Substitutions in a minibinder against a Lactobacillus S9 peptidase

The target was a protein from Lactobacillus delbrueckii containing a peptidase S9 prolyl oligopeptidase catalytic domain. Its site combined a strand available for backbone pairing with neighbouring helices and loops. All structures and outcomes described here were computed, and none was measured.

Target sequence: MLNYPIVYGNGGISDYQFLKEYFWEYKRQNPNTEMVLLGESYGGYLASLFAAEYIFRKIIAISAFTSIAYQELFSSERSWLKDYLSENALDFYTLCRDNKVNTRTIFINGSRDSRVPYQQFLVLPFMKKFKVNILPGFTHRESRTRLEYVVSLIKQEL

Starting sequence of the 64-residue binder: MLSGYPDLLPLNKKNKKKIKVSIGSSKDAKEEIKLGKKLLKKLKIKNYFIFAIDDKGDIYLYAK

This is the structural model for those sequences.
């Protein structure tokens, strides 16, 4: 493993910056490529941060959290996230508050997800560029039925 | 799984998209890549790469 950033304790900063540099270099080398970013769980959180960039045509975030403050209060993963994330990490909530959602961003989350409680989406400042799909009865991951429903929603956006 | 800055797979002209699955907070990056491949197979997407980030903060890249 060469030249990867140190992420633990700096999550949302060093991993984000590493990926941004990688994606910008790819876009520079492939200027005619339309790029779509798909993220899941923590990767969904990271993907949602790219809504402030001009790299991707579209972002699809599955089981992603949007509010670090909400996660620290109510997530079943709150202890790990508190240690993993930088104290300076941004979130999609802040991007909405600051009018920095520049990319079409689609969220797909389960109503019974204890790792990423869906209620954090109810308090997002409204932005035209994001859409939220709350799947009734589904949890964080799992089940063949959830996968098929998620695939159907992604196909509608592609 | 690859390390470093591996080459990216180009999209063809008729499919001008590159889908990347970022998977964080996983205890096992291999499982997160497997789940990402399963999703992308169901979507019939052939040109992609997957980033997986484990709970120690290590970043893994798989490219097809």
């Amino acid at each position: 493993m060469l030249n990867y950033p140190i992420v633990y304790g700096n999550g949302g900063i060093s991993d984000y910056q590493f990926l941004k540099e990688y994606f910008w270099e790819y876009k520079r080398q492939n200027p005619n490529t339309e790029m779509v970013l798909l993220g899941e769980s923590y990767g969904g959180y990271l993907a949602s941060l790219f809504a402030a960039e001009y790299i991707f045509r579209k972002i699809i975030a599955i089981s992603a959290f949007t509010s670090i403050a909400y996660q620290e209060l109510f997530s079943s993963e709150r202890s790990w996230l508190k240690d993993y994330l930088s104290e300076n990490a941004l979130d999609f909530y802040t991007l909405c508050r600051d009018n920095k959602v520049n990319t079409r961003t689609i969220f797909i989350n389960g109503s019974r997800d204890s790792r990423v409680p869906y209620q954090q989406f109810l308090v997002l400042p409204f932005m035209k560029k994001f859409k939220v799909n709350i799947l009734p009865g589904f949890t964080h991951r799992e089940s063949r039925t959830r996968l098929e429903y998620v695939v159907s929603l992604i196909k509608q956006e592609l | 799984m690859l390390s470093g800055y591996p080459d990216l797979l180009p999209l063809n002209k008729k499919n001008k998209k590159k889908i990347k699955v970022s998977i964080g907070s996983s205890k096992d990056a291999k499982e997160e890549i497997k789940l990402g491949k399963k999703l992308l197979k169901k979507l019939k997407i052939k040109n992609y790469f997957i980033f997986a980030i484990d709970d120690k903060g290590d970043i893994y890249l798989y490219a097809k």

Each variant was made from the best design so far, the working design, and compared with it. The first changed phenylalanine 49 to tryptophan in the binder's second strand, where the ring lay against target Tyr22 and Phe23. The substitution loosened predicted binding. No reliable pose emerged, and the larger ring may simply not have fitted.

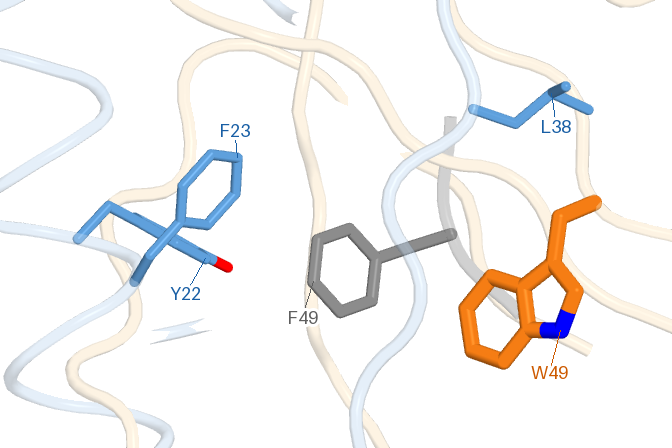
Phenylalanine 49 (gray) to tryptophan (orange), overlaid on the earlier pose, with target Tyr22, Phe23 and Leu38 in blue. The close-ups each come from a single predicted structure, whose polar contacts are dashed; the discussion ignores those that don't recur across predictions.

Changing phenylalanine 51 to methionine, in the same strand, replaced a ring resting on target Leu19, Tyr22 and Phe23. This variant showed reduced binding in the prediction and could not be placed with confidence. A flexible chain probably matched this aromatic patch less well.

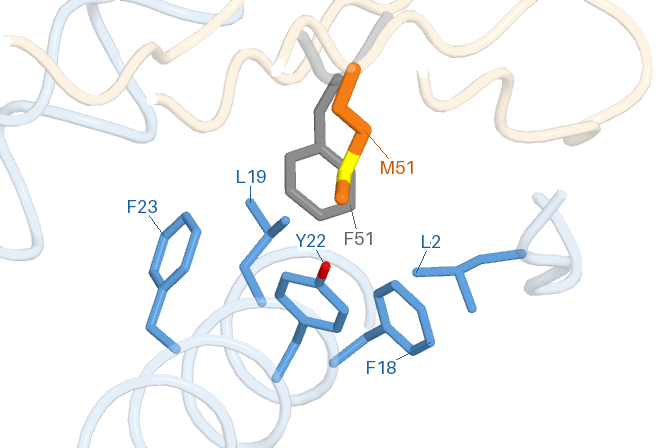
Phenylalanine 51 to methionine, with target Leu19, Tyr22 and Phe23.

In the binder's helix, leucine 43 to tryptophan altered a contact with target Val151, Ile154 and Lys155. Predicted binding went down. The pose was uncertain, but an indole may be too bulky for this meeting of helices.

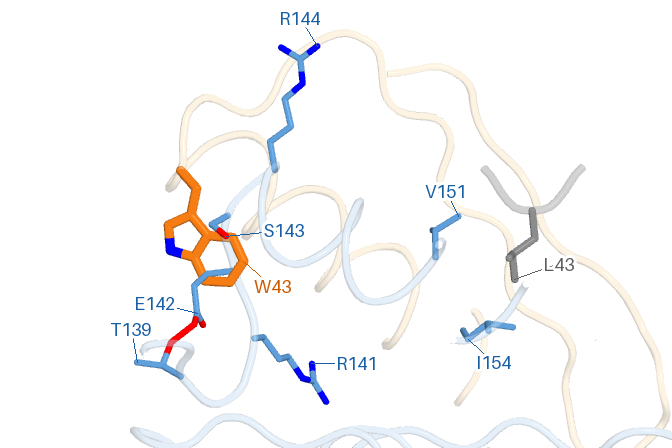
Leucine 43 to tryptophan, overlaid on the earlier pose, with target Val151 and Ile154.

Glycine 57 to serine added a side chain where the third strand grazed target Pro5, Val7, Tyr8 and Tyr84. Computed affinity declined, leaving no dependable pose. The position may need glycine's small size or backbone freedom.

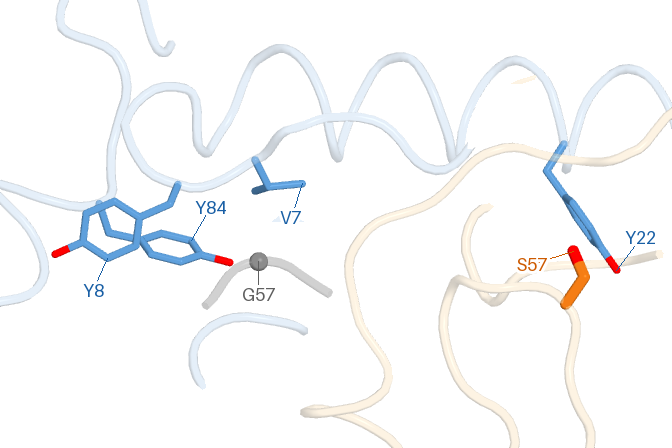
Glycine 57 to serine, overlaid on the earlier pose, with target Val7, Tyr8 and Tyr84.

Next to it, aspartate 58 to asparagine neutralized a residue with no consistent target contact. The substitution greatly tightened predicted binding and entered the working design. Asn58 made no stable contact either, but the pose shifted: the backbone of binder Asp55 gained a hydrogen bond to target Trp80, and binder Ile59 met target Val7. Removing the charge presumably helped indirectly.

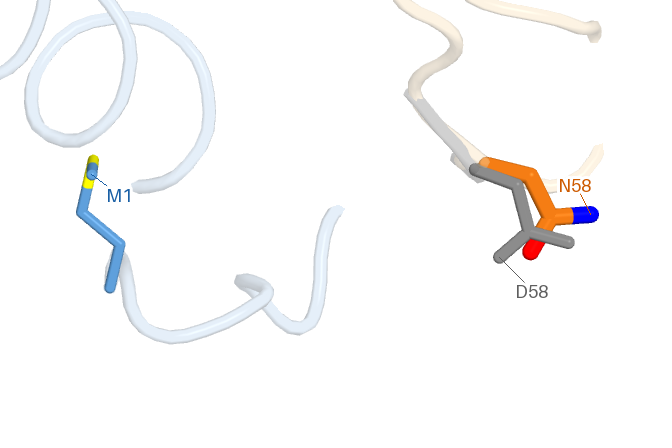
Aspartate 58 to asparagine, with target Met1.

On that background, phenylalanine 51 to leucine put a branched side chain in place of the ring on target Leu19, Tyr22 and Phe23. The variant showed sharply reduced predicted binding and no trustworthy pose. Taken with methionine, this suggested that the patch needed the size or flatness of a ring as well as hydrophobicity.

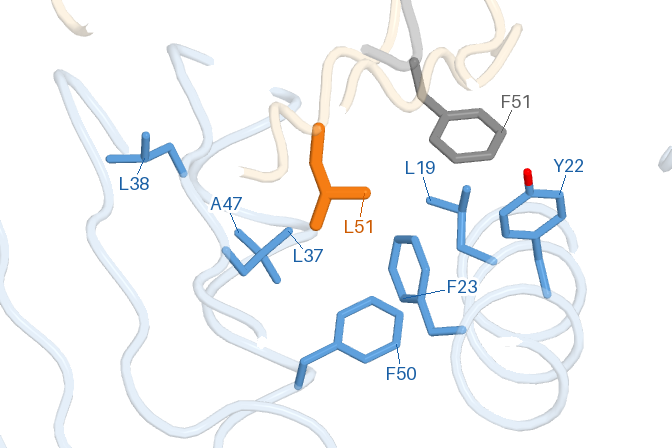
Phenylalanine 51 to leucine, overlaid on the earlier pose, with target Leu19, Tyr22 and Phe23.

Leucine 40 to glutamate changed a helix residue that only brushed target Leu38. Predicted binding fell steeply, and the binder could not be placed reliably. So light a contact hardly explains the loss; the charge may have disturbed the binder's own core.

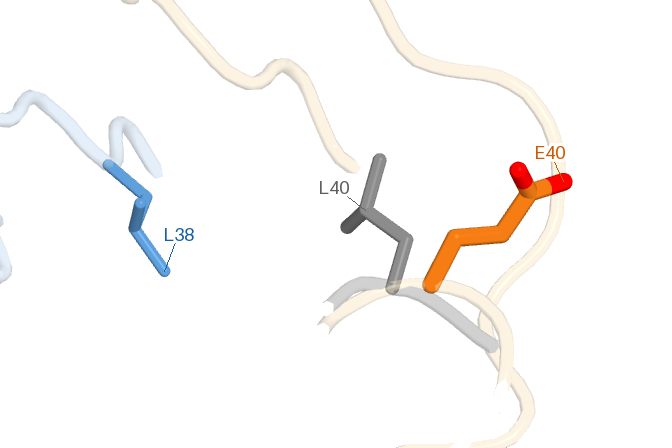
Leucine 40 to glutamate, with target Leu38.

Leucine 61 to lysine replaced a third-strand residue lying on target Tyr22. Computed affinity held about steady, and leucine was retained. In a shifted pose, the lysine both leaned on that tyrosine and hydrogen-bonded to it, its long stem perhaps standing in for leucine.

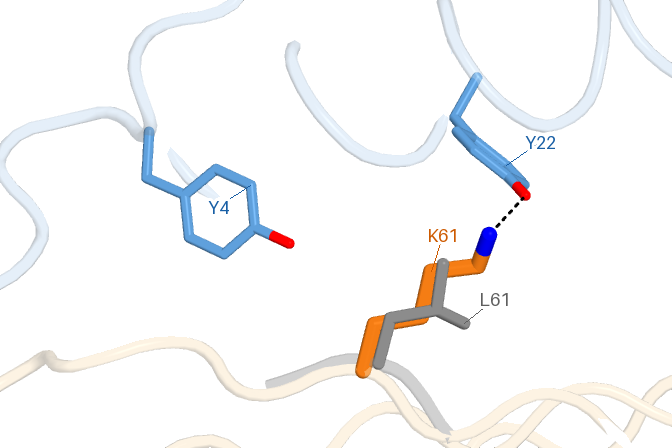
Leucine 61 to lysine, with target Tyr4 and Tyr22.

In the first strand, isoleucine 23 to histidine altered a residue in light contact with target Glu40 and Gly43. The substitution weakened modelled binding. The histidine lay against target Tyr42 in a different pose, suggesting that a polar ring suited the earlier arrangement poorly.

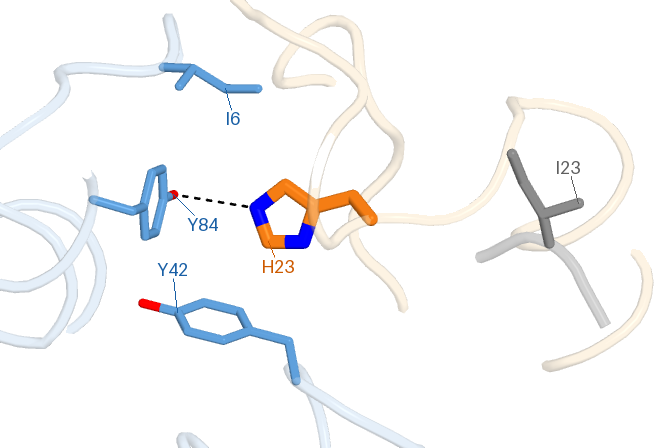
Isoleucine 23 to histidine, with the earlier binder overlaid on the new pose near target Ile6, Tyr42 and Tyr84.

Aspartate 54 to methionine changed a second-strand residue whose backbone hydrogen-bonded to target Tyr84. The variant showed much poorer predicted binding, with no reliable pose. A backbone bond does not itself require aspartate, so the side chain may have been shaping the adjacent turn.

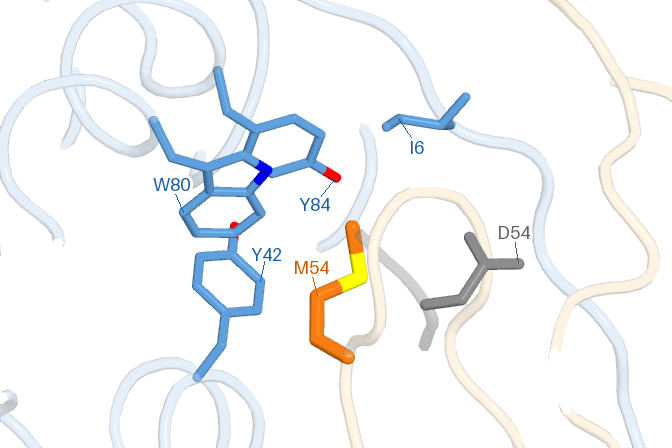
Aspartate 54 to methionine, with target Tyr42, Trp80 and Tyr84.

Leucine 43 to tryptophan was then tried alongside Asn58, with the leucine still seated on target Val151, Ile154 and Lys155. Expected binding went far down, and the pose was uncertain. Losses on both backgrounds strengthened the inference that room here was limited.

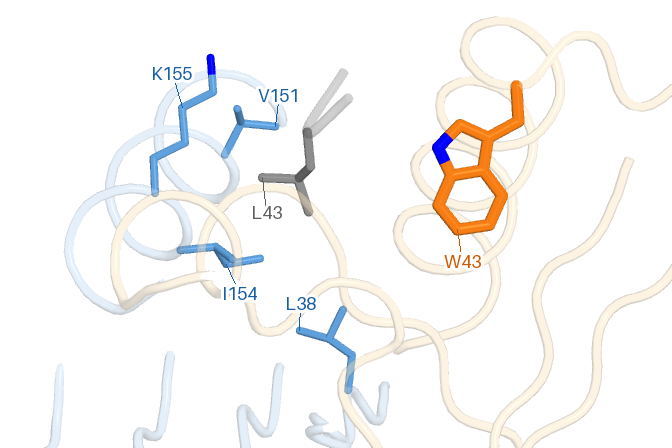
Leucine 43 to tryptophan, overlaid on the earlier pose, with target Val151, Ile154 and Lys155.

Lysine 20 to valine replaced a first-strand residue that, in the working design, only skimmed target Val36 and Leu38. Predicted affinity improved, and the substitution was carried forward. Valine settled against target Leu38 and the pose shifted. Binder Lys17 and Ile19 gained backbone hydrogen bonds with target Glu34, and binder Lys18 a salt bridge to it, while binder Lys38 left target Leu147. A beta-branched hydrophobic residue probably both steadied the strand and suited the leucine opposite.

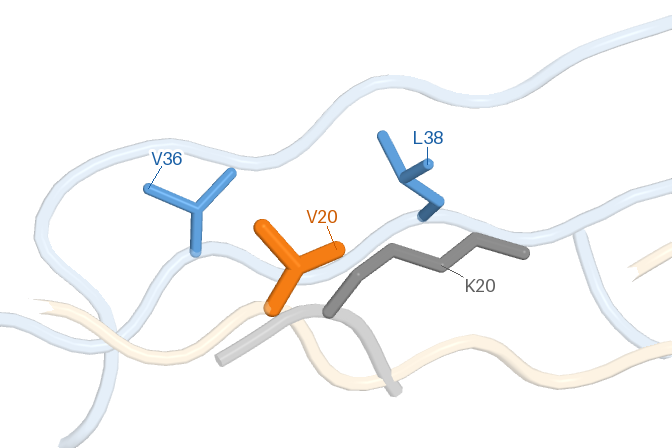
Lysine 20 to valine, with target Val36 and Leu38.

Glutamate 32 to lysine reversed a charge on the binder's helix that sat near the like charge of target Glu40. The substitution loosened predicted binding. Lys32 did form a salt bridge with Glu40, but the one between binder Lys18 and target Glu34 disappeared. Nearby target Arg141, the partner of Glu32 in the starting design, may also have disfavored a positive charge.

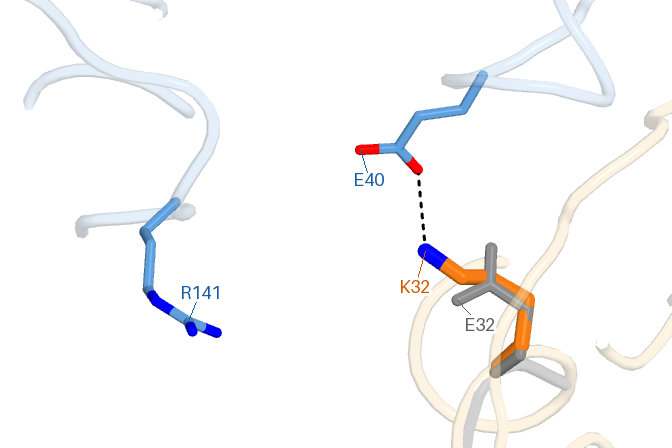
Glutamate 32 to lysine, with target Glu40 and Arg141.

Tyrosine 5 to leucine altered a binder loop residue then resting on target Tyr4. The variant showed essentially unchanged predicted binding and was set aside. Leucine found no regular partner, so the tyrosine's contact probably contributed little.

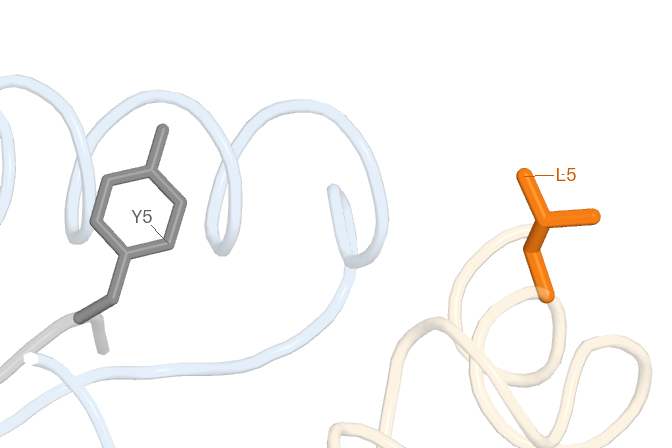
Tyrosine 5 to leucine, with the earlier binder overlaid on the new pose.

Isoleucine 19 to phenylalanine changed a first-strand residue tucked against target Tyr26, Thr33 and Met35, its backbone paired with target Glu34 and Val36. Modelled binding went down. The ring only grazed Val36, and the binder lost both the Lys18 salt bridge and a hydrogen bond from Ser25 to the backbone of target Tyr42. The added bulk likely disturbed the strand pairing.

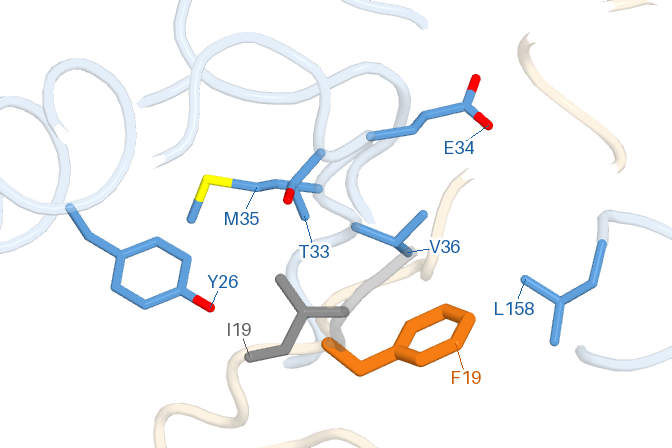
Isoleucine 19 to phenylalanine, with target Tyr26, Thr33, Met35 and Val36.

Leucine 61 to isoleucine moved the branch point of the side chain on target Tyr22. Predicted affinity stayed about level, and leucine remained. Isoleucine reached target Phe18 as well as Tyr22, and binder Lys13 met target Tyr26. Binder Leu39 and Phe49, however, lost target Ile154 and Tyr22 respectively, so gains and losses may have cancelled.

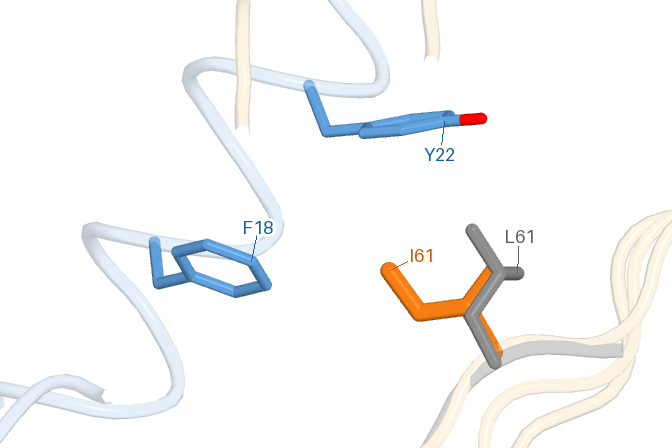
Leucine 61 to isoleucine, with target Phe18 and Tyr22.

Tyrosine 5 to phenylalanine removed the hydroxyl from the binder ring on target Tyr4. The substitution roughly preserved predicted binding and was not kept. The new ring merely brushed target Leu2, again suggesting that this loop position carried little of the interface.

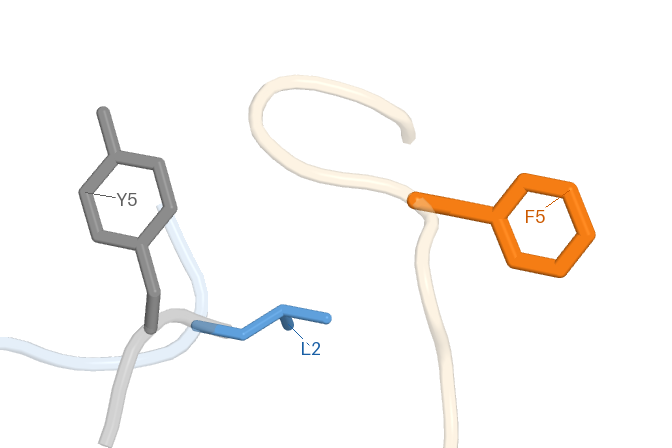
Tyrosine 5 to phenylalanine, with the earlier binder overlaid on the new pose near target Leu2.

Serine 22 to tyrosine enlarged a first-strand residue that scarcely reached target Leu38. The variant showed improved predicted binding and became the working design. The new tyrosine lay against target Glu40 and hydrogen-bonded to both it and target Arg141, while binder Lys38 regained target Leu147. Tyrosine's length probably brought a hydroxyl to charged groups beyond serine's reach.

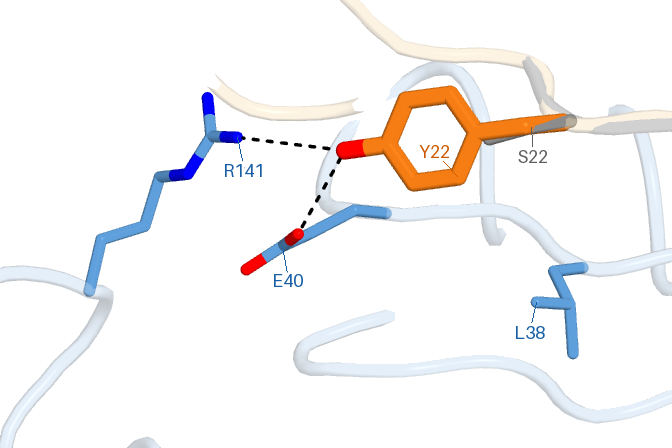
Serine 22 to tyrosine, with target Leu38, Glu40 and Arg141.

The best design overall combined aspartate 58 to asparagine, lysine 20 to valine and serine 22 to tyrosine. It ranked far above the start in predicted binding, and its interface was modelled with confidence.

Final sequence: MLSGYPDLLPLNKKNKKKIVVYIGSSKDAKEEIKLGKKLLKKLKIKNYFIFAIDDKGNIYLYAK

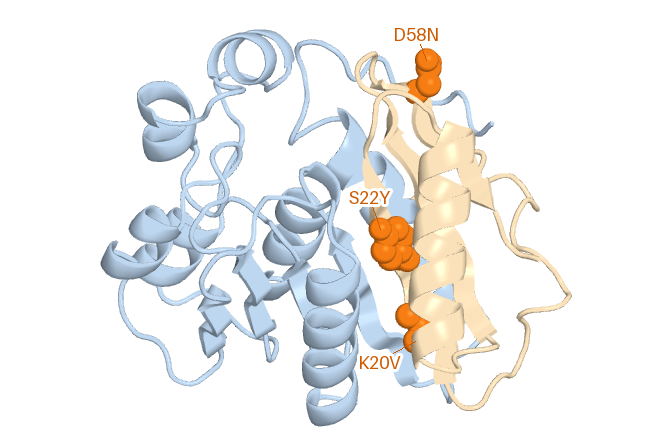
The final complex, with the target pale blue, the binder pale orange and the substituted side chains as orange spheres.

Against this target, the predictions favored a binder strand paired with the target backbone from Glu34 to Glu40. Along that strand they preferred beta-branched hydrophobic residues at binder positions 19, 20 and 23, and a tyrosine at 22 reaching target Glu40 and Arg141. Flanking it, they favored phenylalanine at binder positions 49 and 51 against the target's aromatic helix, and leucine at 43 against target Val151 and Ile154. Binder Leu40, Asp54, Gly57 and a neutral Asn58 were also preferred, possibly for their effects on the fold or pose, whereas positions 5 and 61 tolerated the substitutions tried. On the binder, the predictions argued against bulkier rings at 19, 43 and 49, losing the ring at 51, histidine at 23, a negative charge at 40 and a positive one at 32.